Mutating a minibinder against a bacterial methylated-DNA–protein-cysteine methyltransferase

Target sequence: MIAMATDEAICVLDFLDQTTWYRDQAEVLLRLEAKDMEQENALLLELEKQLKEYFAKERKEFTLPITLVGTPFQEEVWKVLQTIPYGETRTYKEQAIAVGNPKGVRAVANANSKNRLSIIVPCHRVIGSNGTLIGYAGGLSRKEFLLNLEKSNS

Starting binder sequence: MKLSREERFKRAQEKAREILRAVGASEEEIEEFLREMEENPEEGPWPPDLKENVVLSVLSFPEEELFKQ

Here is the predicted structure of the unmutated complex.
Amino acid sequence: MIAMATDEAICVLDFLDQTTWYRDQAEVLLRLEAKDMEQENALLLELEKQLKEYFAKERKEFTLPITLVGTPFQEEVWKVLQTIPYGETRTYKEQAIAVGNPKGVRAVANANSKNRLSIIVPCHRVIGSNGTLIGYAGGLSRKEFLLNLEKSNS
Amino acid sequence: MKLSREERFKRAQEKAREILRAVGASEEEIEEFLREMEENPEEGPWPPDLKENVVLSVLSFPEEELFKQ
């Protein structure tokens, strides 16, 4: 996986082989007028530790400062994702209602697809109304893996 | 001299193209990104006017290291 952080917060966490990685890097660099540097910081080291604990089923919640970097609508959608508890799921329609845009299922799904913080912002917890996975930036096999991991530890 | 919103947007598109090429995006992927920017110009700012030199630290770690138990 690859992650990016300011000195104050984590803003990108992506799977290395997902096509959205280059988009997330470009969006964050443009919106923050930033340059990247290949260097450690304490937040990224703590993130690696907490991810190891999550995959070991020792952690259900992350205690890391994050920054949502997107449009106002995207950030609202991503904030609602953070309210879905570990081991639970919501439908895209339930998510659209929670955002306050009950007819905007497609717009919500599009915002989910642009989530820059895999796992921490749990877009993997949103599924189709018939239980189908629909989509995931890291691929449906990873989405299924994450859902099964969380269900087995609930 | 302050740049107009349209001039800032054009500069953001040029910068996006440079970044996307540097990270190895295909020309088709670049055009798709730029099209999304054009379709949503009000979702800016592109770029923000507030900071010039924010540094983003980057770390990569292998997925298999996450599953070691």
């Amino acid at each position: 996986m690859i992650a990016m952080a300011t000195d104050e917060a984590i803003c990108v966490l992506d799977f290395l082989d997902q096509t959205t990685w280059y988009r997330d890097q470009a969006e964050v660099l443009l919106r923050l007028e930033a340059k990247d540097m290949e260097q450690e910081n304490a937040l990224l080291l703590e993130l690696e530790k907490q991810l190891k604990e999550y995959f070991a089923k020792e952690r259900k919640e992350f205690t890391l400062p994050i920054t949502l970097v997107g449009t106002p609508f995207q950030e609202e959608v991503w904030k609602v994702l953070q309210t879905i508890p570990y081991g639970e799921t919501r439908t895209y329609k339930e998510q659209a209602i929670a955002v306050g845009n009950p007819k905007g299922v497609r717009a919500v799904a599009n915002a989910n697809s642009k989530n820059r913080l895999s796992i921490i912002v749990p877009c993997h917890r949103v599924i189709g109304s018939n239980g189908t996975l629909i989509g995931y930036a890291g691929g449906l096999s990873r989405k299924e893996f994450l859902l099964n991991l969380e269900k087995s530890n609930s | 001299m302050k740049l107009s919103r349209e001039e800032r947007f054009k500069r953001a598109q040029e910068k996006a193209r440079e970044i996307l090429r540097a990270v190895g995006a295909s020309e088709e992927e670049i055009e798709e990104f730029l099209r999304e920017m054009e379709e949503n110009p009000e979702e800016g700012p592109w770029p923000p006017d507030l900071k010039e030199n924010v540094v983003l630290s980057v770390l990569s770690f292998p997925e298999e290291e996450l599953f070691k138990q």

The site on this methyltransferase includes two strands, Met1 to Ala5 and Ala34 to Gln39, a helical stretch from Trp21 to Leu32, and further helical surface around Leu44, Phe55 and Phe145. The binder has 69 residues, with three helices and one strand. All structures and binding changes here are computed, not measured.

Trial 1 is Phe33→Ile + Val55→Leu. This variant is predicted to bind less strongly than the start. The mutations sit in the binder's second helix and its strand, but neither design can be placed reliably on the target, so contacts offer no explanation. The start remains the running best.

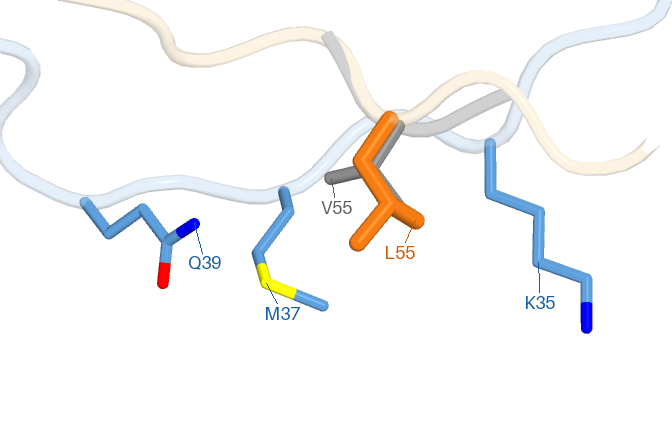
Val55→Leu near target Lys35, Met37 and Gln39, with the old side chain gray, the new one orange and target residues blue. Each close-up shows one of several predicted models, with close polar atoms joined by dashes; a bond that most other predictions lack is treated as absent in the text.

Trial 2 is Lys15→Arg + Val23→Ile + Ser57→Lys. Predicted binding is much higher, and a well-defined pose appears. On the binder's first helix, Arg15 lies against target Leu30 and hydrogen-bonds to the Ala34 backbone, while Ile23 meets target Trp21, Tyr22 and Gln25. On the strand, Lys57 pairs backbones with target Ala5 and forms a salt bridge with Asp7. Any of these could help anchor the binder, and all three carry forward.

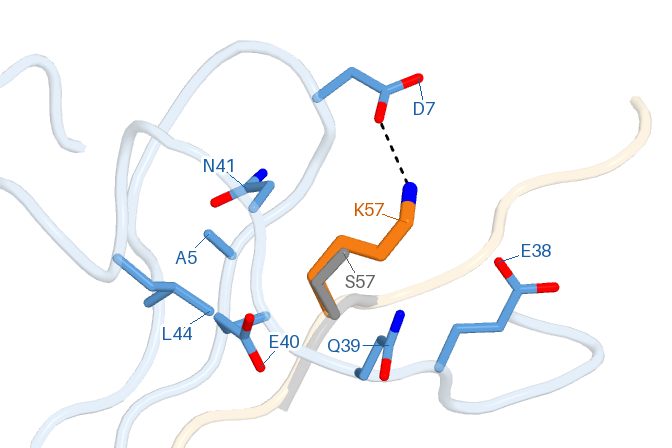
Ser57→Lys with target Ala5, Asp7, Gln39 and Asn41.

Trial 3, Leu20→Gly + Phe33→Leu + Glu36→His, is expected to leave the binder far less able to bind. Leu20 and Phe33 normally cover the target helix around Tyr22 and Ala26, and Glu36 pairs with target Arg23. The variant has no reliable pose, perhaps because it gives up nonpolar surface and glycine loosens the first helix.

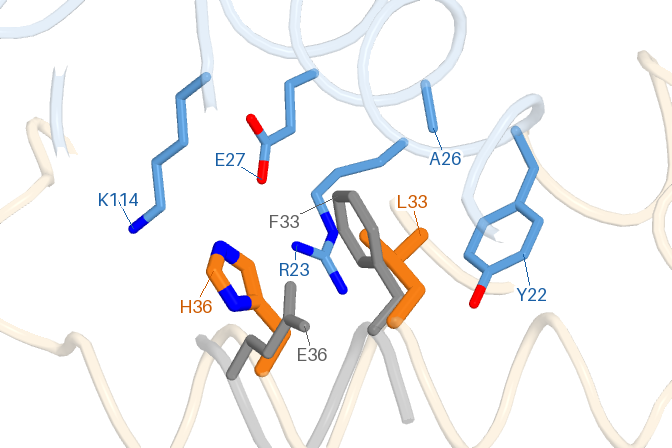
Phe33→Leu + Glu36→His with target Tyr22, Arg23, Ala26 and Glu27.

Trial 4, Leu59→Ser, is predicted to bind less strongly. Serine keeps the backbone hydrogen bond to target Ala3 and the contact with Leu44 but loses Glu40. A polar hydroxyl may be a poor neighbor for the target's leucine.

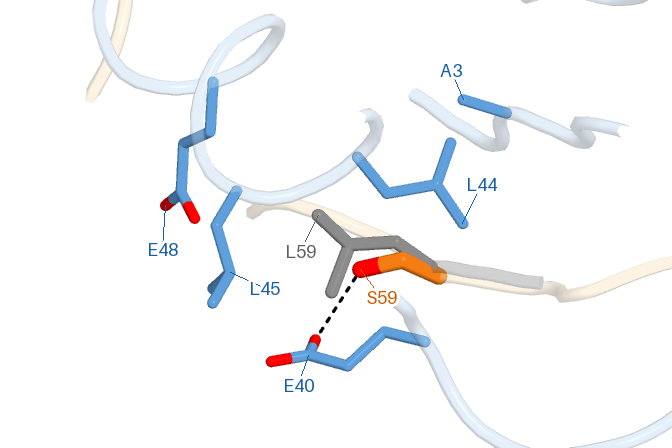
Leu59→Ser with target Ala3, Glu40 and Leu44.

For trial 5, Pro47→Ala + Leu56→Gln + Lys68→Arg, computed binding is much lower. Binder Leu56 fills a largely nonpolar pocket lined by target Met4, Thr6, Cys11, Val28, Leu29, Leu32 and Ala34. Glutamine keeps only Met4 of these and hydrogen-bonds to target Asp36 as the pose shifts. Ala47 also loses proline's contact with target Arg31. Leaving the pocket is a plausible cause, though not isolated here.

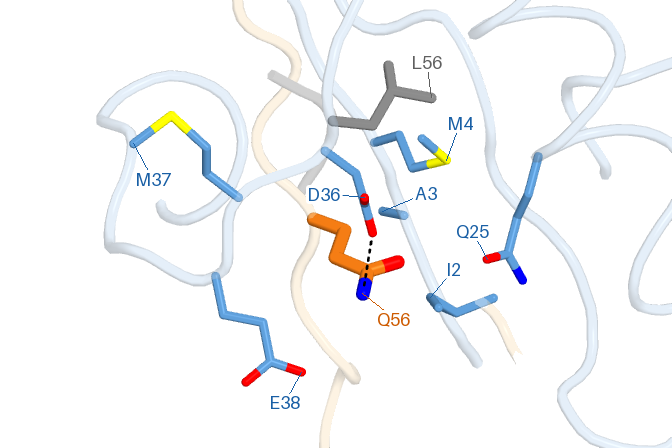
Leu56→Gln with target Met4, Asp36 and Met37, the old binder laid onto the new pose.

Trial 6, Glu36→Arg + Glu63→Arg + Lys68→Arg, is expected to leave the binder far less able to bind. The two glutamates form salt bridges with target Arg23 and Arg142, and arginines put like charges together at both places. The pose shifts. Repulsion seems to outweigh a new bridge from Arg63 to target Asp17.

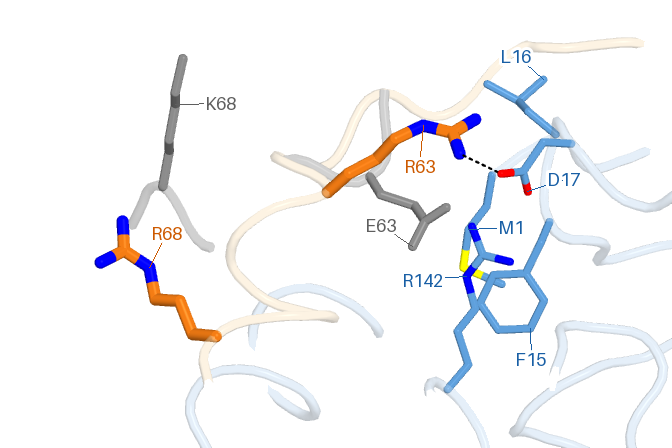
Glu63→Arg + Lys68→Arg with target Phe15, Asp17 and Arg142.

Trial 7, Pro47→Arg + Val58→Leu + Phe61→Lys, is predicted to bind less strongly. Lys61 gains a salt bridge with target Glu48 but gives up the ring's packing against Met1 and Leu51. Position 58 moves from target Ile2, Met4 and Met37 to Ala3 and Leu44, suggesting that the strand slips, and Arg47 only grazes the target.

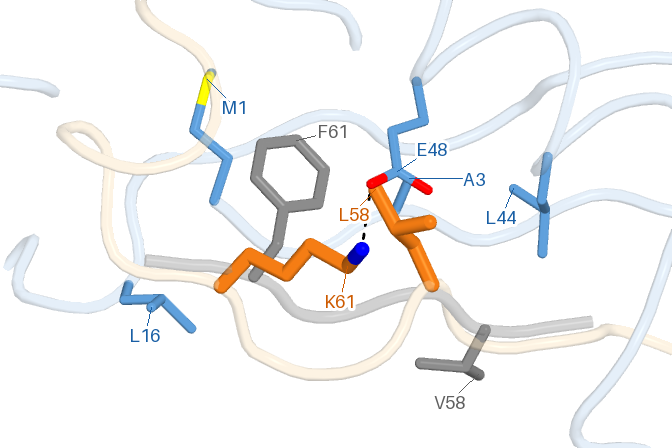
Val58→Leu + Phe61→Lys with target Met1, Ala3, Leu44 and Glu48, the old binder laid onto the new pose.

For trial 8, Leu56→Ala, modelled binding is lower. Where leucine reaches across the pocket, alanine just brushes target Met4, Lys35 and Met37. This lone mutation suggests that filling the pocket matters.

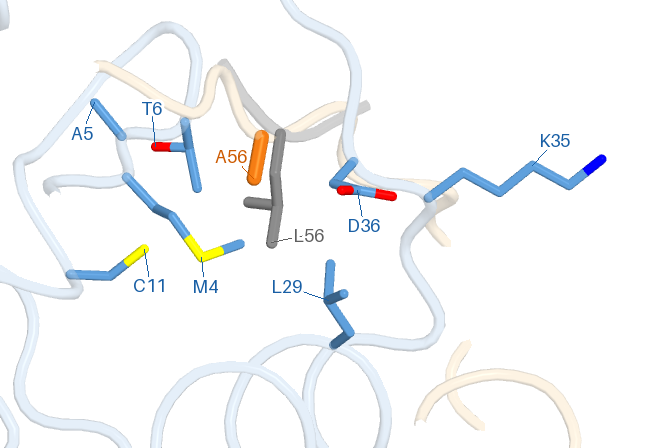
Leu56→Ala with target Met4, Thr6, Cys11 and Leu29.

Trial 9, Leu56→Trp, is expected to leave the binder far less able to bind. Tryptophan lies along target Ile2, Met4 and Asp36 to Glu38, the pose shifts, and binder Lys57 loses its backbone bond to target Ala5. The ring is apparently too large for leucine's pocket.

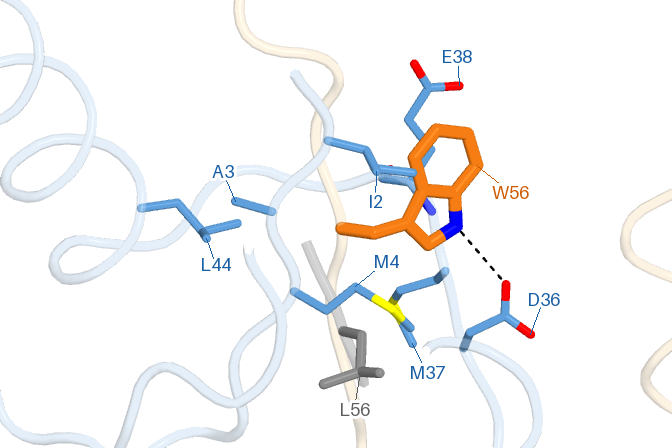
Leu56→Trp with target Ile2, Met4, Asp36 and Met37, the old binder laid onto the new pose.

Trial 10, Lys57→Ile, is predicted to bind less strongly. Isoleucine keeps the backbone bond to target Ala5 and adds contact with Met37 and Leu44, but cannot form the salt bridge to Asp7. Extra nonpolar contact does not seem to replace lysine's charge.

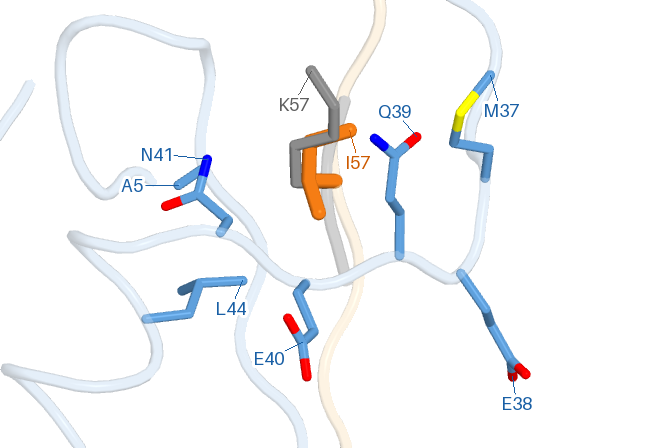
Lys57→Ile with target Ala5, Met37, Gln39, Asn41 and Leu44.

For trial 11, Glu36→Gln + Glu65→Lys, computed binding is about steady. Position 36 loses its salt bridge to target Arg23, while Lys65 on the third helix gains one to target Glu48. The two may cancel, or both may matter little. Neither is kept.

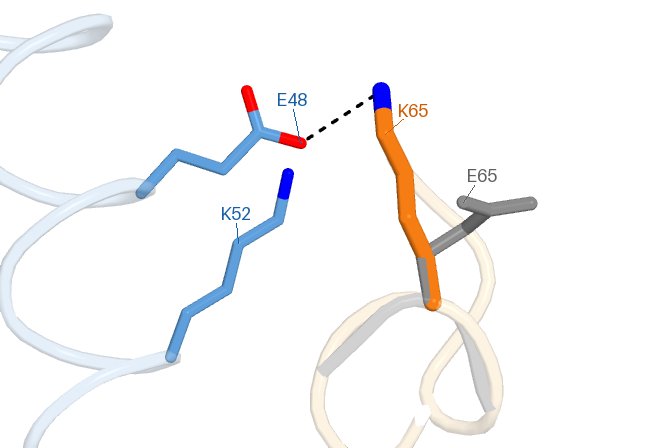
Glu65→Lys with target Glu48 and Lys52.

Trial 12, Ala12→Tyr + Trp46→His + Phe61→His, is expected to leave the binder less able to bind. Tyr12 settles against target Leu30 and His46 skims target Arg31, but His61 loses the backbone bond to target Met1 and contact with Glu48 and Leu51. The pose shifts. As in trial 7, a more polar residue at 61 may share the blame.

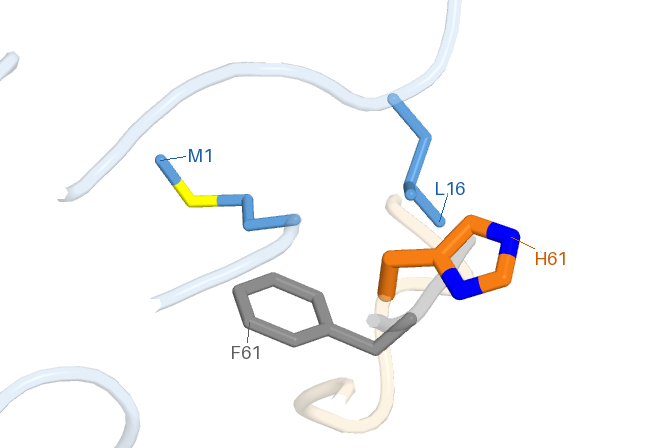
Phe61→His with target Met1 and Leu16, the old binder laid onto the new pose.

Trial 13, Ala22→Arg + Asn53→Lys, is predicted to bind more strongly than the running best, which is still the trial 2 design. Ala22 has no lasting contact, whereas arginine reaches target Asp36 for a salt bridge. In the loop before the strand, Asn53 only grazes target Lys35, while Lys53 pairs backbones with target Glu33. Positive charge plausibly suits this acidic stretch, and both mutations carry forward.

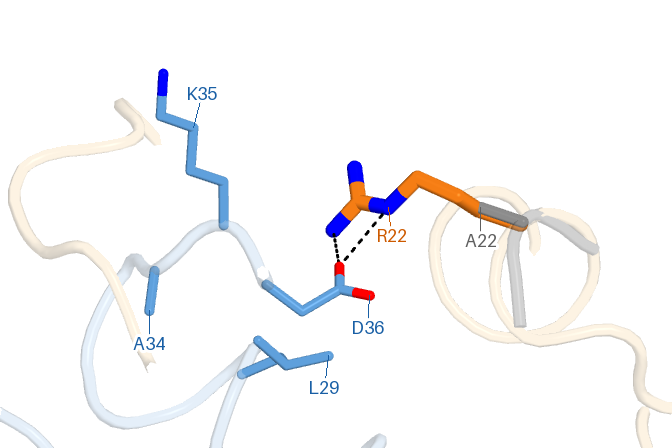
Ala22→Arg with target Leu29, Ala34, Lys35 and Asp36.

For trial 14, Leu59→Ala, modelled binding is about steady, and leucine stays. Like serine, alanine keeps target Ala3 and Leu44 and loses Glu40. Serine's penalty may therefore reflect polarity more than size, although the two are tested on different running bests.

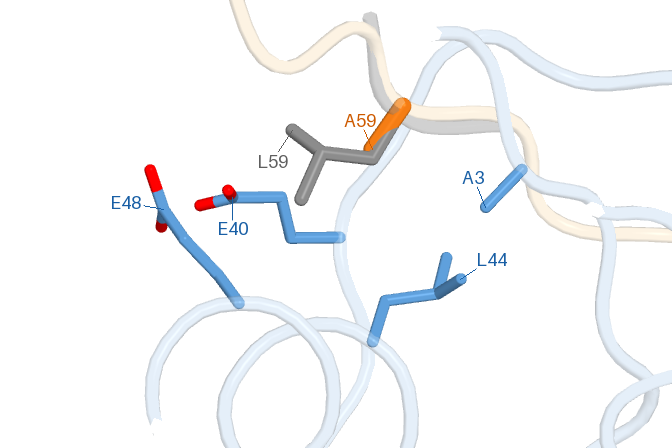
Leu59→Ala with target Ala3, Glu40 and Leu44.

Trial 15, Phe67→Met, is expected to leave the binder better able to bind. Both side chains rest on target Phe55 and Phe145, but with methionine, binder Phe61 also reaches target Ala3 and Leu47. Those same gains bring no improvement in trial 14, so contacts do not fully explain this one. Flexible methionine may simply fit the rings better. It joins the running best.

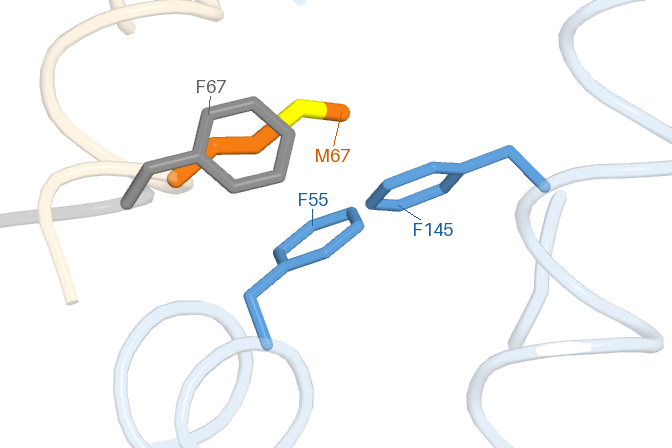
Phe67→Met with target Phe55 and Phe145.

Trial 16, Glu42→Lys + Lys57→Glu + Val58→Ile, is predicted to bind far less strongly. Position 42 loses only a glancing contact. Glu57 keeps lysine's contacts and adds a hydrogen bond to target Asn41, while Ile58 loses a backbone bond to target Gln39. These changes seem small for the outcome. Negative charge near target Asp7 may contribute, although the running best no longer shows that salt bridge.

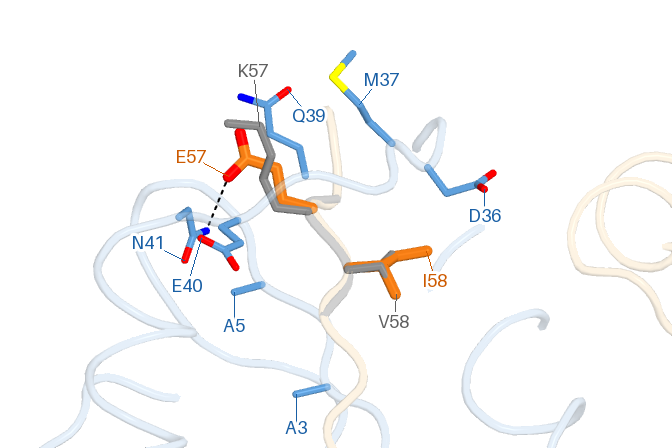
Lys57→Glu + Val58→Ile with target Ala5, Met37, Gln39 and Asn41.

For trial 17, Leu56→Ala + Leu59→Ser + Glu63→Ala, computed binding is much lower. The strand slides, with Ala56 leaving the pocket for target Ala5, Gln39 and Asn41, the usual partners of binder Lys57. Ser59 trades target Ala3 for Glu38, and Ala63 loses the bridge to target Arg142. Removing several anchors together probably lets the pose move.

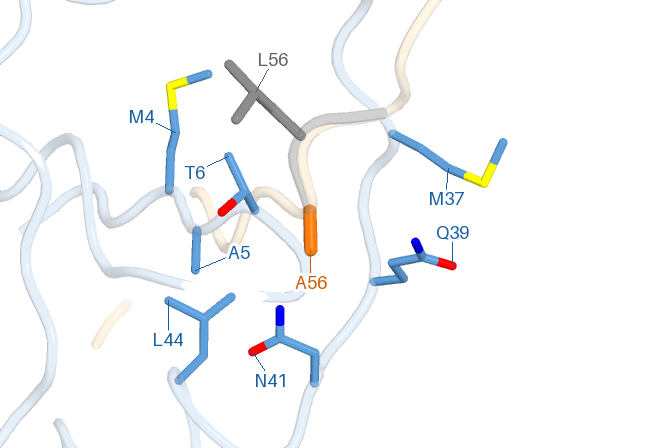
Leu56→Ala with target Met4, Ala5, Gln39 and Asn41.

Trial 18, Asp49→Thr + Leu56→Ala, is expected to leave the binder far less able to bind. Threonine removes a like charge beside target Glu33, but Ala56 loses all the pocket packing and a backbone bond to target Lys35. Given trial 8, the missing leucine is the likelier cause.

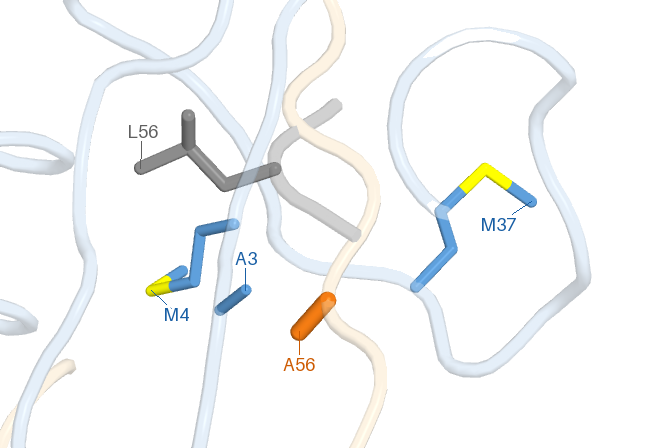
Leu56→Ala with target Ala3, Met4 and Met37, the old binder laid onto the new pose.

The best design overall comes from trial 15 and is predicted to bind far more strongly than the start, with a confidently modelled interface. It carries Lys15→Arg + Ala22→Arg + Val23→Ile + Asn53→Lys + Ser57→Lys + Phe67→Met.

Final binder sequence: MKLSREERFKRAQERAREILRRIGASEEEIEEFLREMEENPEEGPWPPDLKEKVVLKVLSFPEEELMKQ

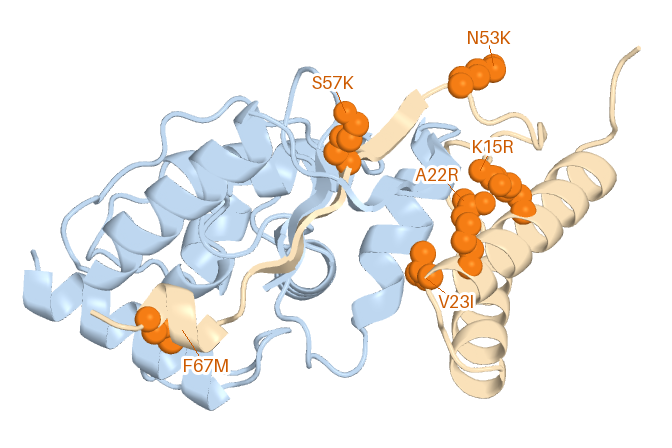
The final complex, with the target pale blue, the binder pale orange and side chains that differ from the start as orange spheres.

The predictions favor a binder strand that pairs backbones with both target strands, with leucine at 56 filling the nonpolar pocket. Along that strand they favor lysine at 57 and, on evidence from combined mutations, valine at 58 and phenylalanine at 61. Position 59 accepts leucine or alanine.

Around the strand, the favored design covers the target helix with nonpolar side chains at binder positions 20, 23 and 33, and sets methionine at 67 against target Phe55 and Phe145. Binder Arg15 reaches the target backbone, Arg22 and Lys53 face acidic residues, and Glu63 faces target Arg142, though none is tested alone. The predictions argue against a tiny, bulky or polar side chain at 56, polar replacements at 59 and 61, losing the positive charge at 57, and placing arginines opposite target Arg23 and Arg142.